# Interface mutations in a helical minibinder against a YdhG-like protein

The target is a YdhG-like domain-containing protein from Alphaproteobacteria.

Target sequence: MTGVAAYIAAQPSETRARLSQLRALIHEVAQGDPRIGPLSESLKWGQPSFAAATGTPLRLEARDGGGIALLTHCQTSVISEMREALGTNVRFEGNRAMLLDASAPVPQDALRLMIHRALTYRL

Starting binder: SRRERLRALEREYDQFEWDFEERMARKEERLRRNPSEANAAEIAALTRKYLALRRKYLAQLRRLRQ

Folding the sequences together gives this model.
């Protein structure tokens, strides 16, 4: 079992399903743009991390209470760009994260936008 | 004011994340070039310190945003 798989397996069942969905979405976005090349999974800070040479890494964090954060490097413009594009339809935390509330529907279009921007950040 | 303190804390949190990312990248490169238990232990120790500090920052930010 990979470190990412182990991290997800350790979560409560609802969080596991949502993390698995986000993991699959990250791979789907990477596969959908041939410029992105190979996507690597690892643990960074003990948390799932997804990186491609063309971008800046994404990280997934399970939060107390069942929420999930999709994080990016704070020195990039990713979160500020997402705020401009998505407005108040999605919650953000600092210059680090898009936040998914527990039990809220997964905002797939918003996530695809952030994931794609992060994975192409260096292009 | 609370707003000024929040903005200052947000900048401090961003700096903390940047500093630790650079420190981790250097330690990961050292481990790749010279695999050893000592170098692996340094990564584990930095990870624990990162998580503890991050927890404190997020708690402080949560309090100021209420």
């Amino acid at each position: 079992m990979t470190g990412v798989a182990a991290y997800i397996a350790a979560q409560p069942s609802e969080t596991r399903a949502r993390l698995s969905q986000l993991r699959a979405l990250i791979h789907e976005v990477a596969q959908g743009d041939p410029r992105i090349g190979p996507l690597s999974e690892s643990l960074k800070w003990g948390q799932p991390s997804f990186a491609a040479a063309t971008g800046t890494p994404l990280r997934l964090e399970a939060r107390d209470g069942g929420g999930i954060a999709l994080l990016t490097h704070c020195q990039t413009s990713v979160i500020s760009e997402m705020r401009e594009a998505l407005g108040t339809n999605v919650r953000f935390e600092g210059n680090r994260a898009m936040l998914l509330d527990a039990s809220a529907p997964v905002p797939q279009d918003a996530l695809r936008l952030m994931i794609h921007r992060a994975l192409t950040y260096r292009l | 004011s609370r707003r000024e303190r929040l903005r200052a804390l947000e900048r401090e949190y961003d700096q903390f994340e940047w500093d630790f990312e650079e420190r981790m990248a250097r330690k990961e490169e050292r481990l790749r070039r010279n695999p050893s238990e000592a170098n692996a232990a340094e990564i584990a120790a930095l990870t624990r310190k990162y998580l503890a500090l991050r927890r404190k920052y997020l708690a402080q930010l949560r309090r100021l945003r209420q």

The site combines charged strand residues of the target (K44, R59, E61, R63, R96) with loops carrying W45 and H73 to Q75. Both binder helices initially surround target W45, helix 1 with F20 and M24, and helix 2 with L46, T47 and Y50.

All structures, and all gains or losses in binding, are computed rather than measured. Each mutant is built on and compared with the baseline, the best design so far.

## 1. W18L/E21D

W18L/E21D ranks better and becomes the baseline. On helix 1, the smaller L18 lies against target C74 and Q75, where tryptophan met H73 and Q75. D21 hydrogen-bonds to target W45, which glutamate only grazed. Either mutation could supply the gain.

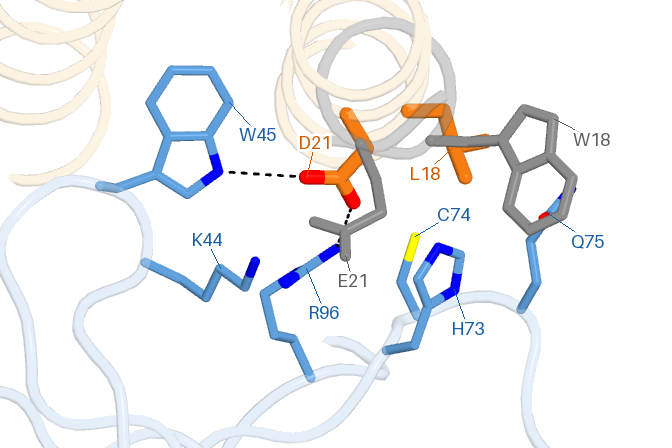
W18L/E21D near target W45 and H73 to Q75, with old side chains gray, new ones orange and target residues blue. The close-ups each come from a single predicted structure, whose polar contacts are dashed; the text goes by what most predictions agree on, which may be fewer bonds.

## 2. L46Y

L46Y is a far poorer predicted binder. The helix 2 leucine rests on target W45, whereas the mutant cannot be placed reliably. Tyrosine may be too bulky for the cluster around that ring.

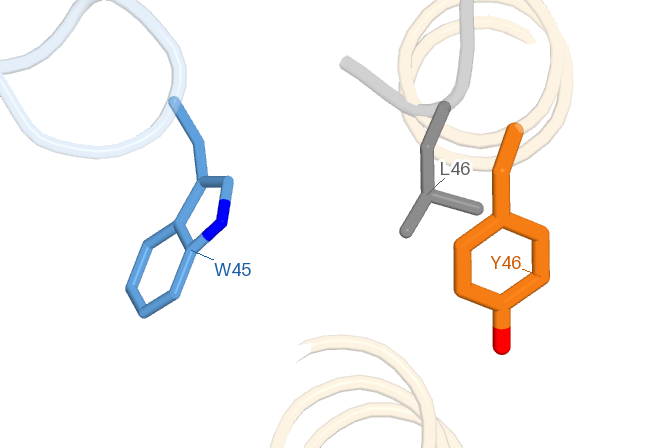
L46Y beside target W45.

## 3. D14E

D14E leaves predicted affinity about the same, so D14 stays. The longer acid turns a glancing contact between helix 1 and target C74 into packing, but binder R65 loses its salt bridge to target E93. The two effects may cancel.

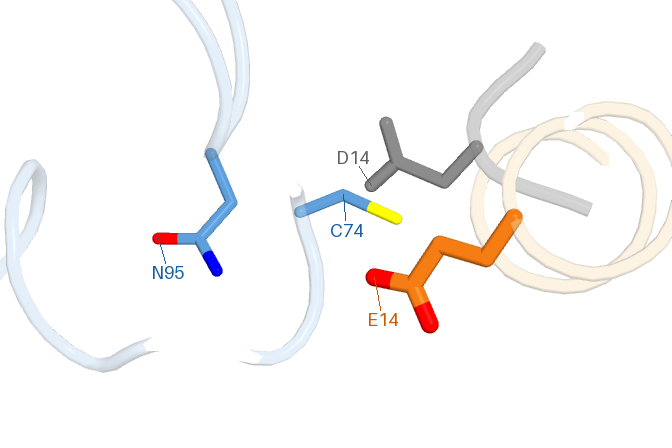
D14E with target C74 and N95.

## 4. D21T/Y50L

D21T/Y50L ranks far worse. It replaces two hydrogen-bonding residues, D21 (to target W45) and Y50 (to target R59), and removes an aromatic neighbour of W45. No dependable pose emerges, and the two contributions cannot be separated.

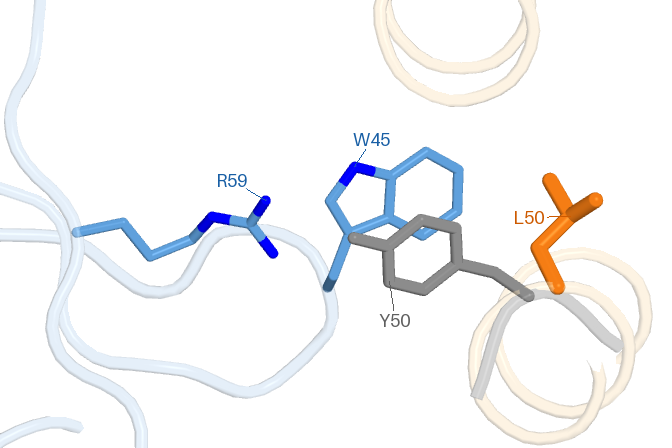
Y50L overlaid on the earlier pose, with target W45 and R59.

## 5. E28Y

E28Y is expected to hurt severely. The helix 1 glutamate forms a salt bridge with target K44, which neutral tyrosine cannot reproduce. Lost charge or added bulk could be responsible, but the mutant's placement is too uncertain to tell.

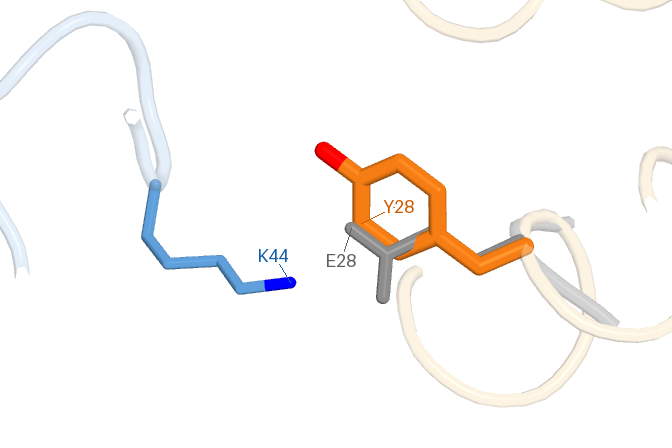
E28Y superimposed on the earlier pose, beside target K44.

## 6. T47M/L58H

With T47M/L58H, the modelled interface deteriorates. The binder docks differently: position 47 leaves target W45 for target A6 and Y7, while position 58, formerly against target R63, only skims E61. Either helix 2 mutation might drive the rearrangement.

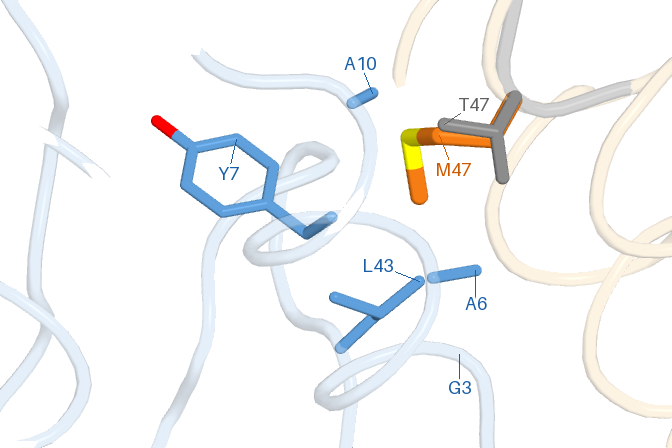
T47M near target A6 and Y7, with the old binder laid onto the new pose.

## 7. R62N

Predicted affinity is lower for R62N. Neither side chain at this helix 2 position touches the target consistently, so the contacts do not explain the loss.

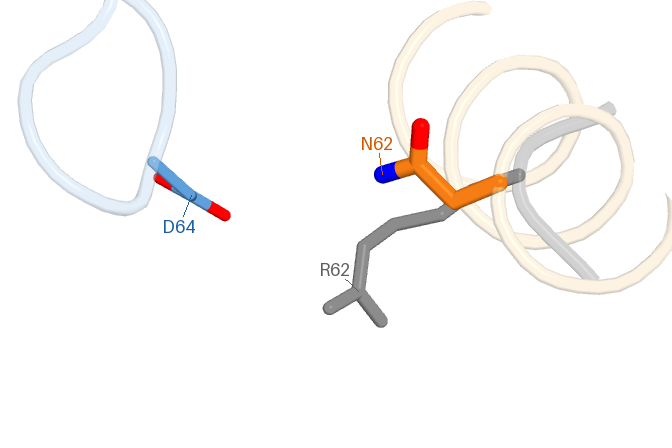
R62N with target D64.

## 8. L18S

L18S ranks worse. Leucine covers target C74 and Q75, which serine scarcely reaches. A small polar side chain probably buries too little of this loop.

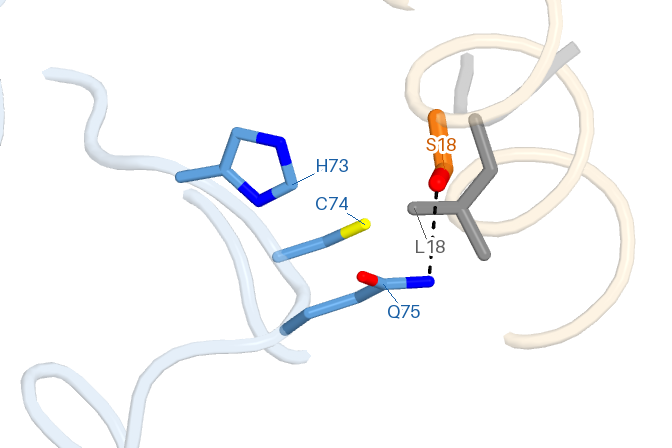
L18S beside target H73, C74 and Q75.

## 9. D14W

D14W is a poorer predicted binder. Tryptophan makes fuller contact with target C74, but binder E17 loses its salt bridge to target R59. As with D14E, extra packing here brings no benefit, perhaps because a larger residue disturbs pairings elsewhere.

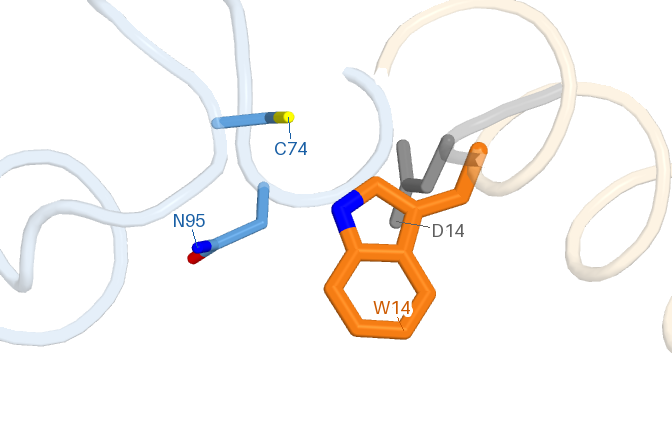
D14W near target C74 and N95.

## 10. E28Y/R65N

Predicted affinity is much lower for E28Y/R65N. Salt bridges from binder E28 to target K44 and from binder R65 to target E93 disappear, and neither replacement finds a lasting partner. Since E28Y alone ranks far worse, the cost of R65N is unclear.

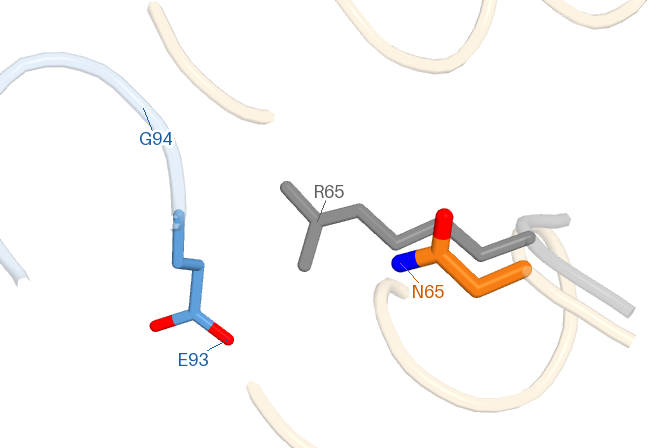
R65N with target E93 and G94.

## 11. L18F/F20L

The modelled interface deteriorates sharply with L18F/F20L. F18 keeps target Q75 but loses C74, and L20 still meets target W45, now without an aromatic ring. Poorer fit at either helix 1 position may outweigh a new salt bridge from binder D14 to target R96.

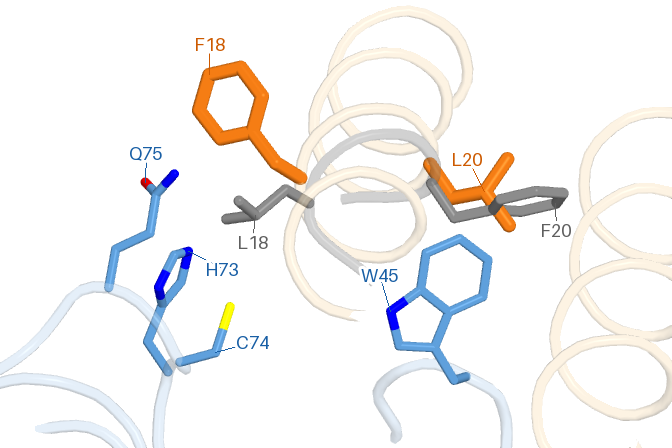
L18F/F20L near target W45 and H73 to Q75.

## 12. T47E/Y50F

T47E/Y50F is expected to hurt. Both residues still touch target W45, and binder D14 gains a salt bridge to target R96, but F50 lacks the hydroxyl that bonded to target R59. That loss could matter, as could placing a carboxylate against the largely nonpolar tryptophan.

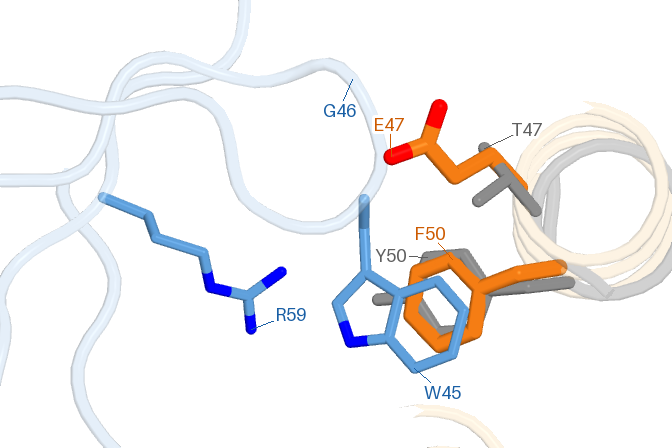
T47E/Y50F with target W45, G46 and R59.

## 13. Y50H

Y50H is a better predicted binder and joins W18L/E21D in the baseline. Histidine gives up tyrosine's contacts with target W45 and R59 and makes no persistent ones of its own. Instead the pose shifts: binder E10 meets target E93, D14 hydrogen-bonds to the backbone of target N95, and D21 replaces E17 as the salt-bridge partner of target R59.

Binder L46 leaves target W45, while binder R54 escapes the like charge of target R59. The benefit therefore seems to come from reseating the whole binder.

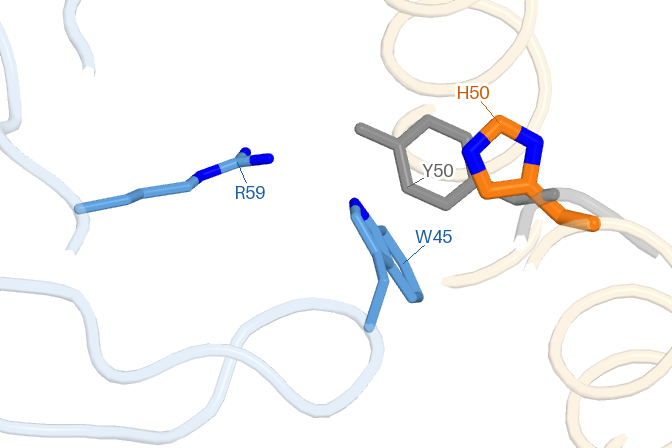
Y50H with target W45 and R59.

## 14. E17K/E28S

E17K/E28S ranks far worse. In the baseline, E17 lies against target R96, and E28 engages target K44 and W45. The mutant has no trustworthy pose; plausibly lysine repels the arginine, serine is too short for its partners, or both.

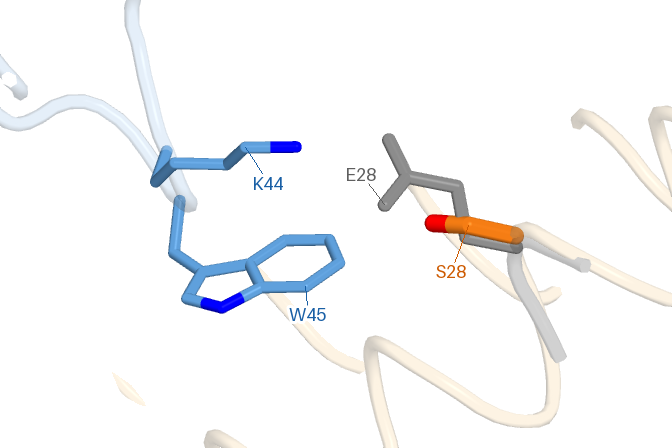
E28S placed on the earlier pose, near target K44 and W45.

## 15. L58H

The modelled interface improves with L58H, which is carried forward. Histidine preserves leucine's packing against target R63 and adds a hydrogen bond, suggesting that a polar ring suits this charged strand. Binder R55 also gains a salt bridge to target D64, although binder R54 nears target R96 and binder E28 loses its bridge to target K44.

The same mutation ranks worse alongside T47M in mutant 6, which points to the methionine or the earlier baseline as the difference.

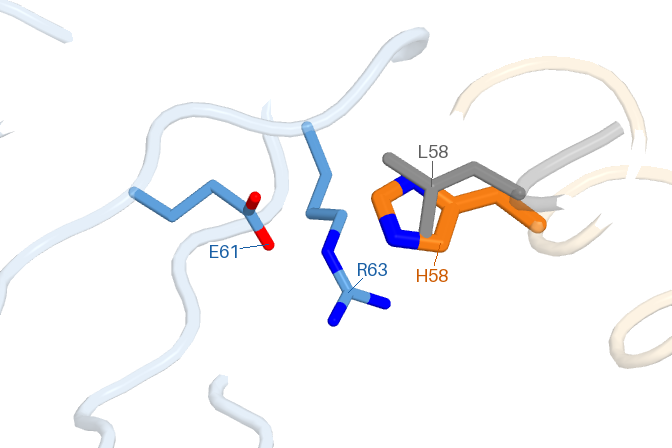
L58H beside target E61 and R63.

## 16. R54L

R54L is expected to hurt greatly. The helix 2 arginine pairs with target E61, and with leucine there the binder has no well-defined placement. The salt bridge apparently outweighs any repulsion from nearby target R96.

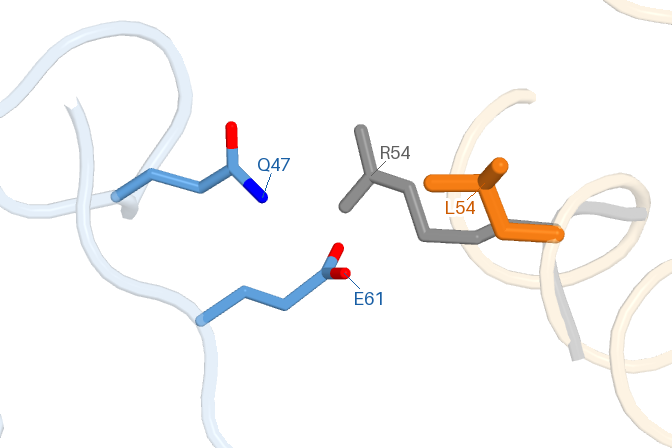
R54L overlaid on the earlier pose, with target Q47 and E61.

## 17. Y13W

Y13W is a much poorer predicted binder. The helix 1 tyrosine only brushes target E61, E93 and R96, and tryptophan holds no stable contact, while binder Y57 gains a hydrogen bond to target E93. These small changes do not account for so large a loss.

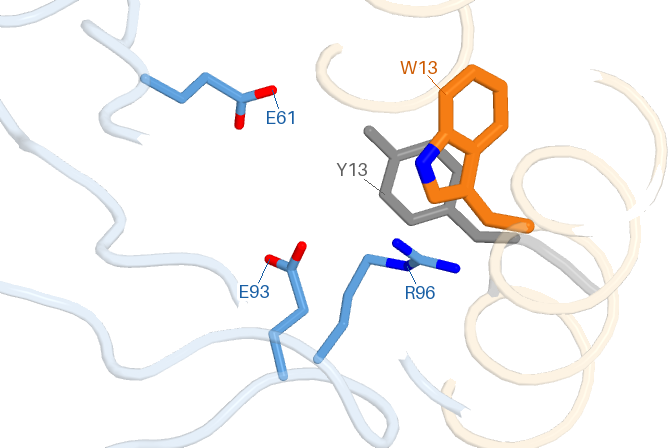
Y13W with target E61, E93 and R96.

## 18. L18F/D21S

L18F/D21S lowers predicted affinity. F18 adds target H73 to its contacts, while S21 rests on target W45 and forfeits the salt bridge to target R59. Binder E17 also loses its bridge to target R96, although binder E28 regains target K44. Weaker pairing with the arginines is a plausible cause, but neither mutation is tested alone.

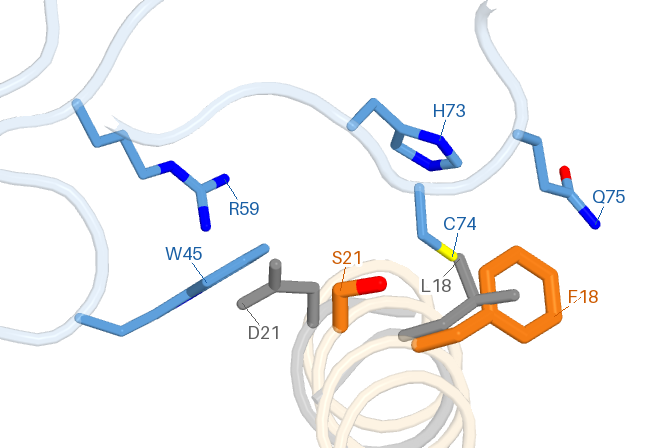
L18F/D21S near target W45, R59 and H73 to Q75.

## The resulting design and what the predictions favor

The best design, W18L/E21D/Y50H/L58H, ranks far better than the start and has a confidently predicted interface.

Final binder: SRRERLRALEREYDQFELDFDERMARKEERLRRNPSEANAAEIAALTRKHLALRRKYHAQLRRLRQ

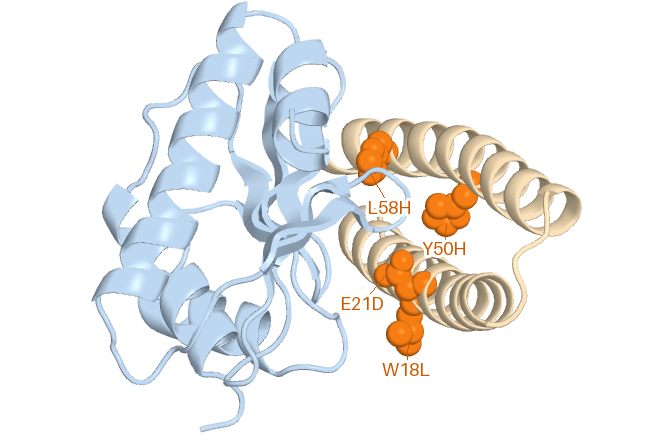
The final complex, with the target pale blue, the binder pale orange and side chains that differ from the start as orange spheres.

At the target's loops, the predictions favor close packing without excess bulk. Binder F20, M24, E28, I43 and T47 surround target W45, and a medium-sized hydrophobic residue, L18, covers target C74 and Q75. Histidine is preferred to tyrosine at binder position 50, apparently for its effect on the pose.

Across the strands and adjoining loops, they favor complementary polar groups. Helix 1 presents acids, with D14, E17 and D21 meeting the target's N95 backbone, R96 and R59, respectively. Helix 2 presents R54, R55 and R65 to target E61, D64 and E93, and a hydrogen-bonding H58 to target R63.

In the binder, the predictions argue against larger aromatics at 13, 14, 28 and 46, serine at 18, leucine at 54 and asparagine at 62. Removing the acid at 17 or 21 also looks unfavorable, though that evidence comes only from double mutants.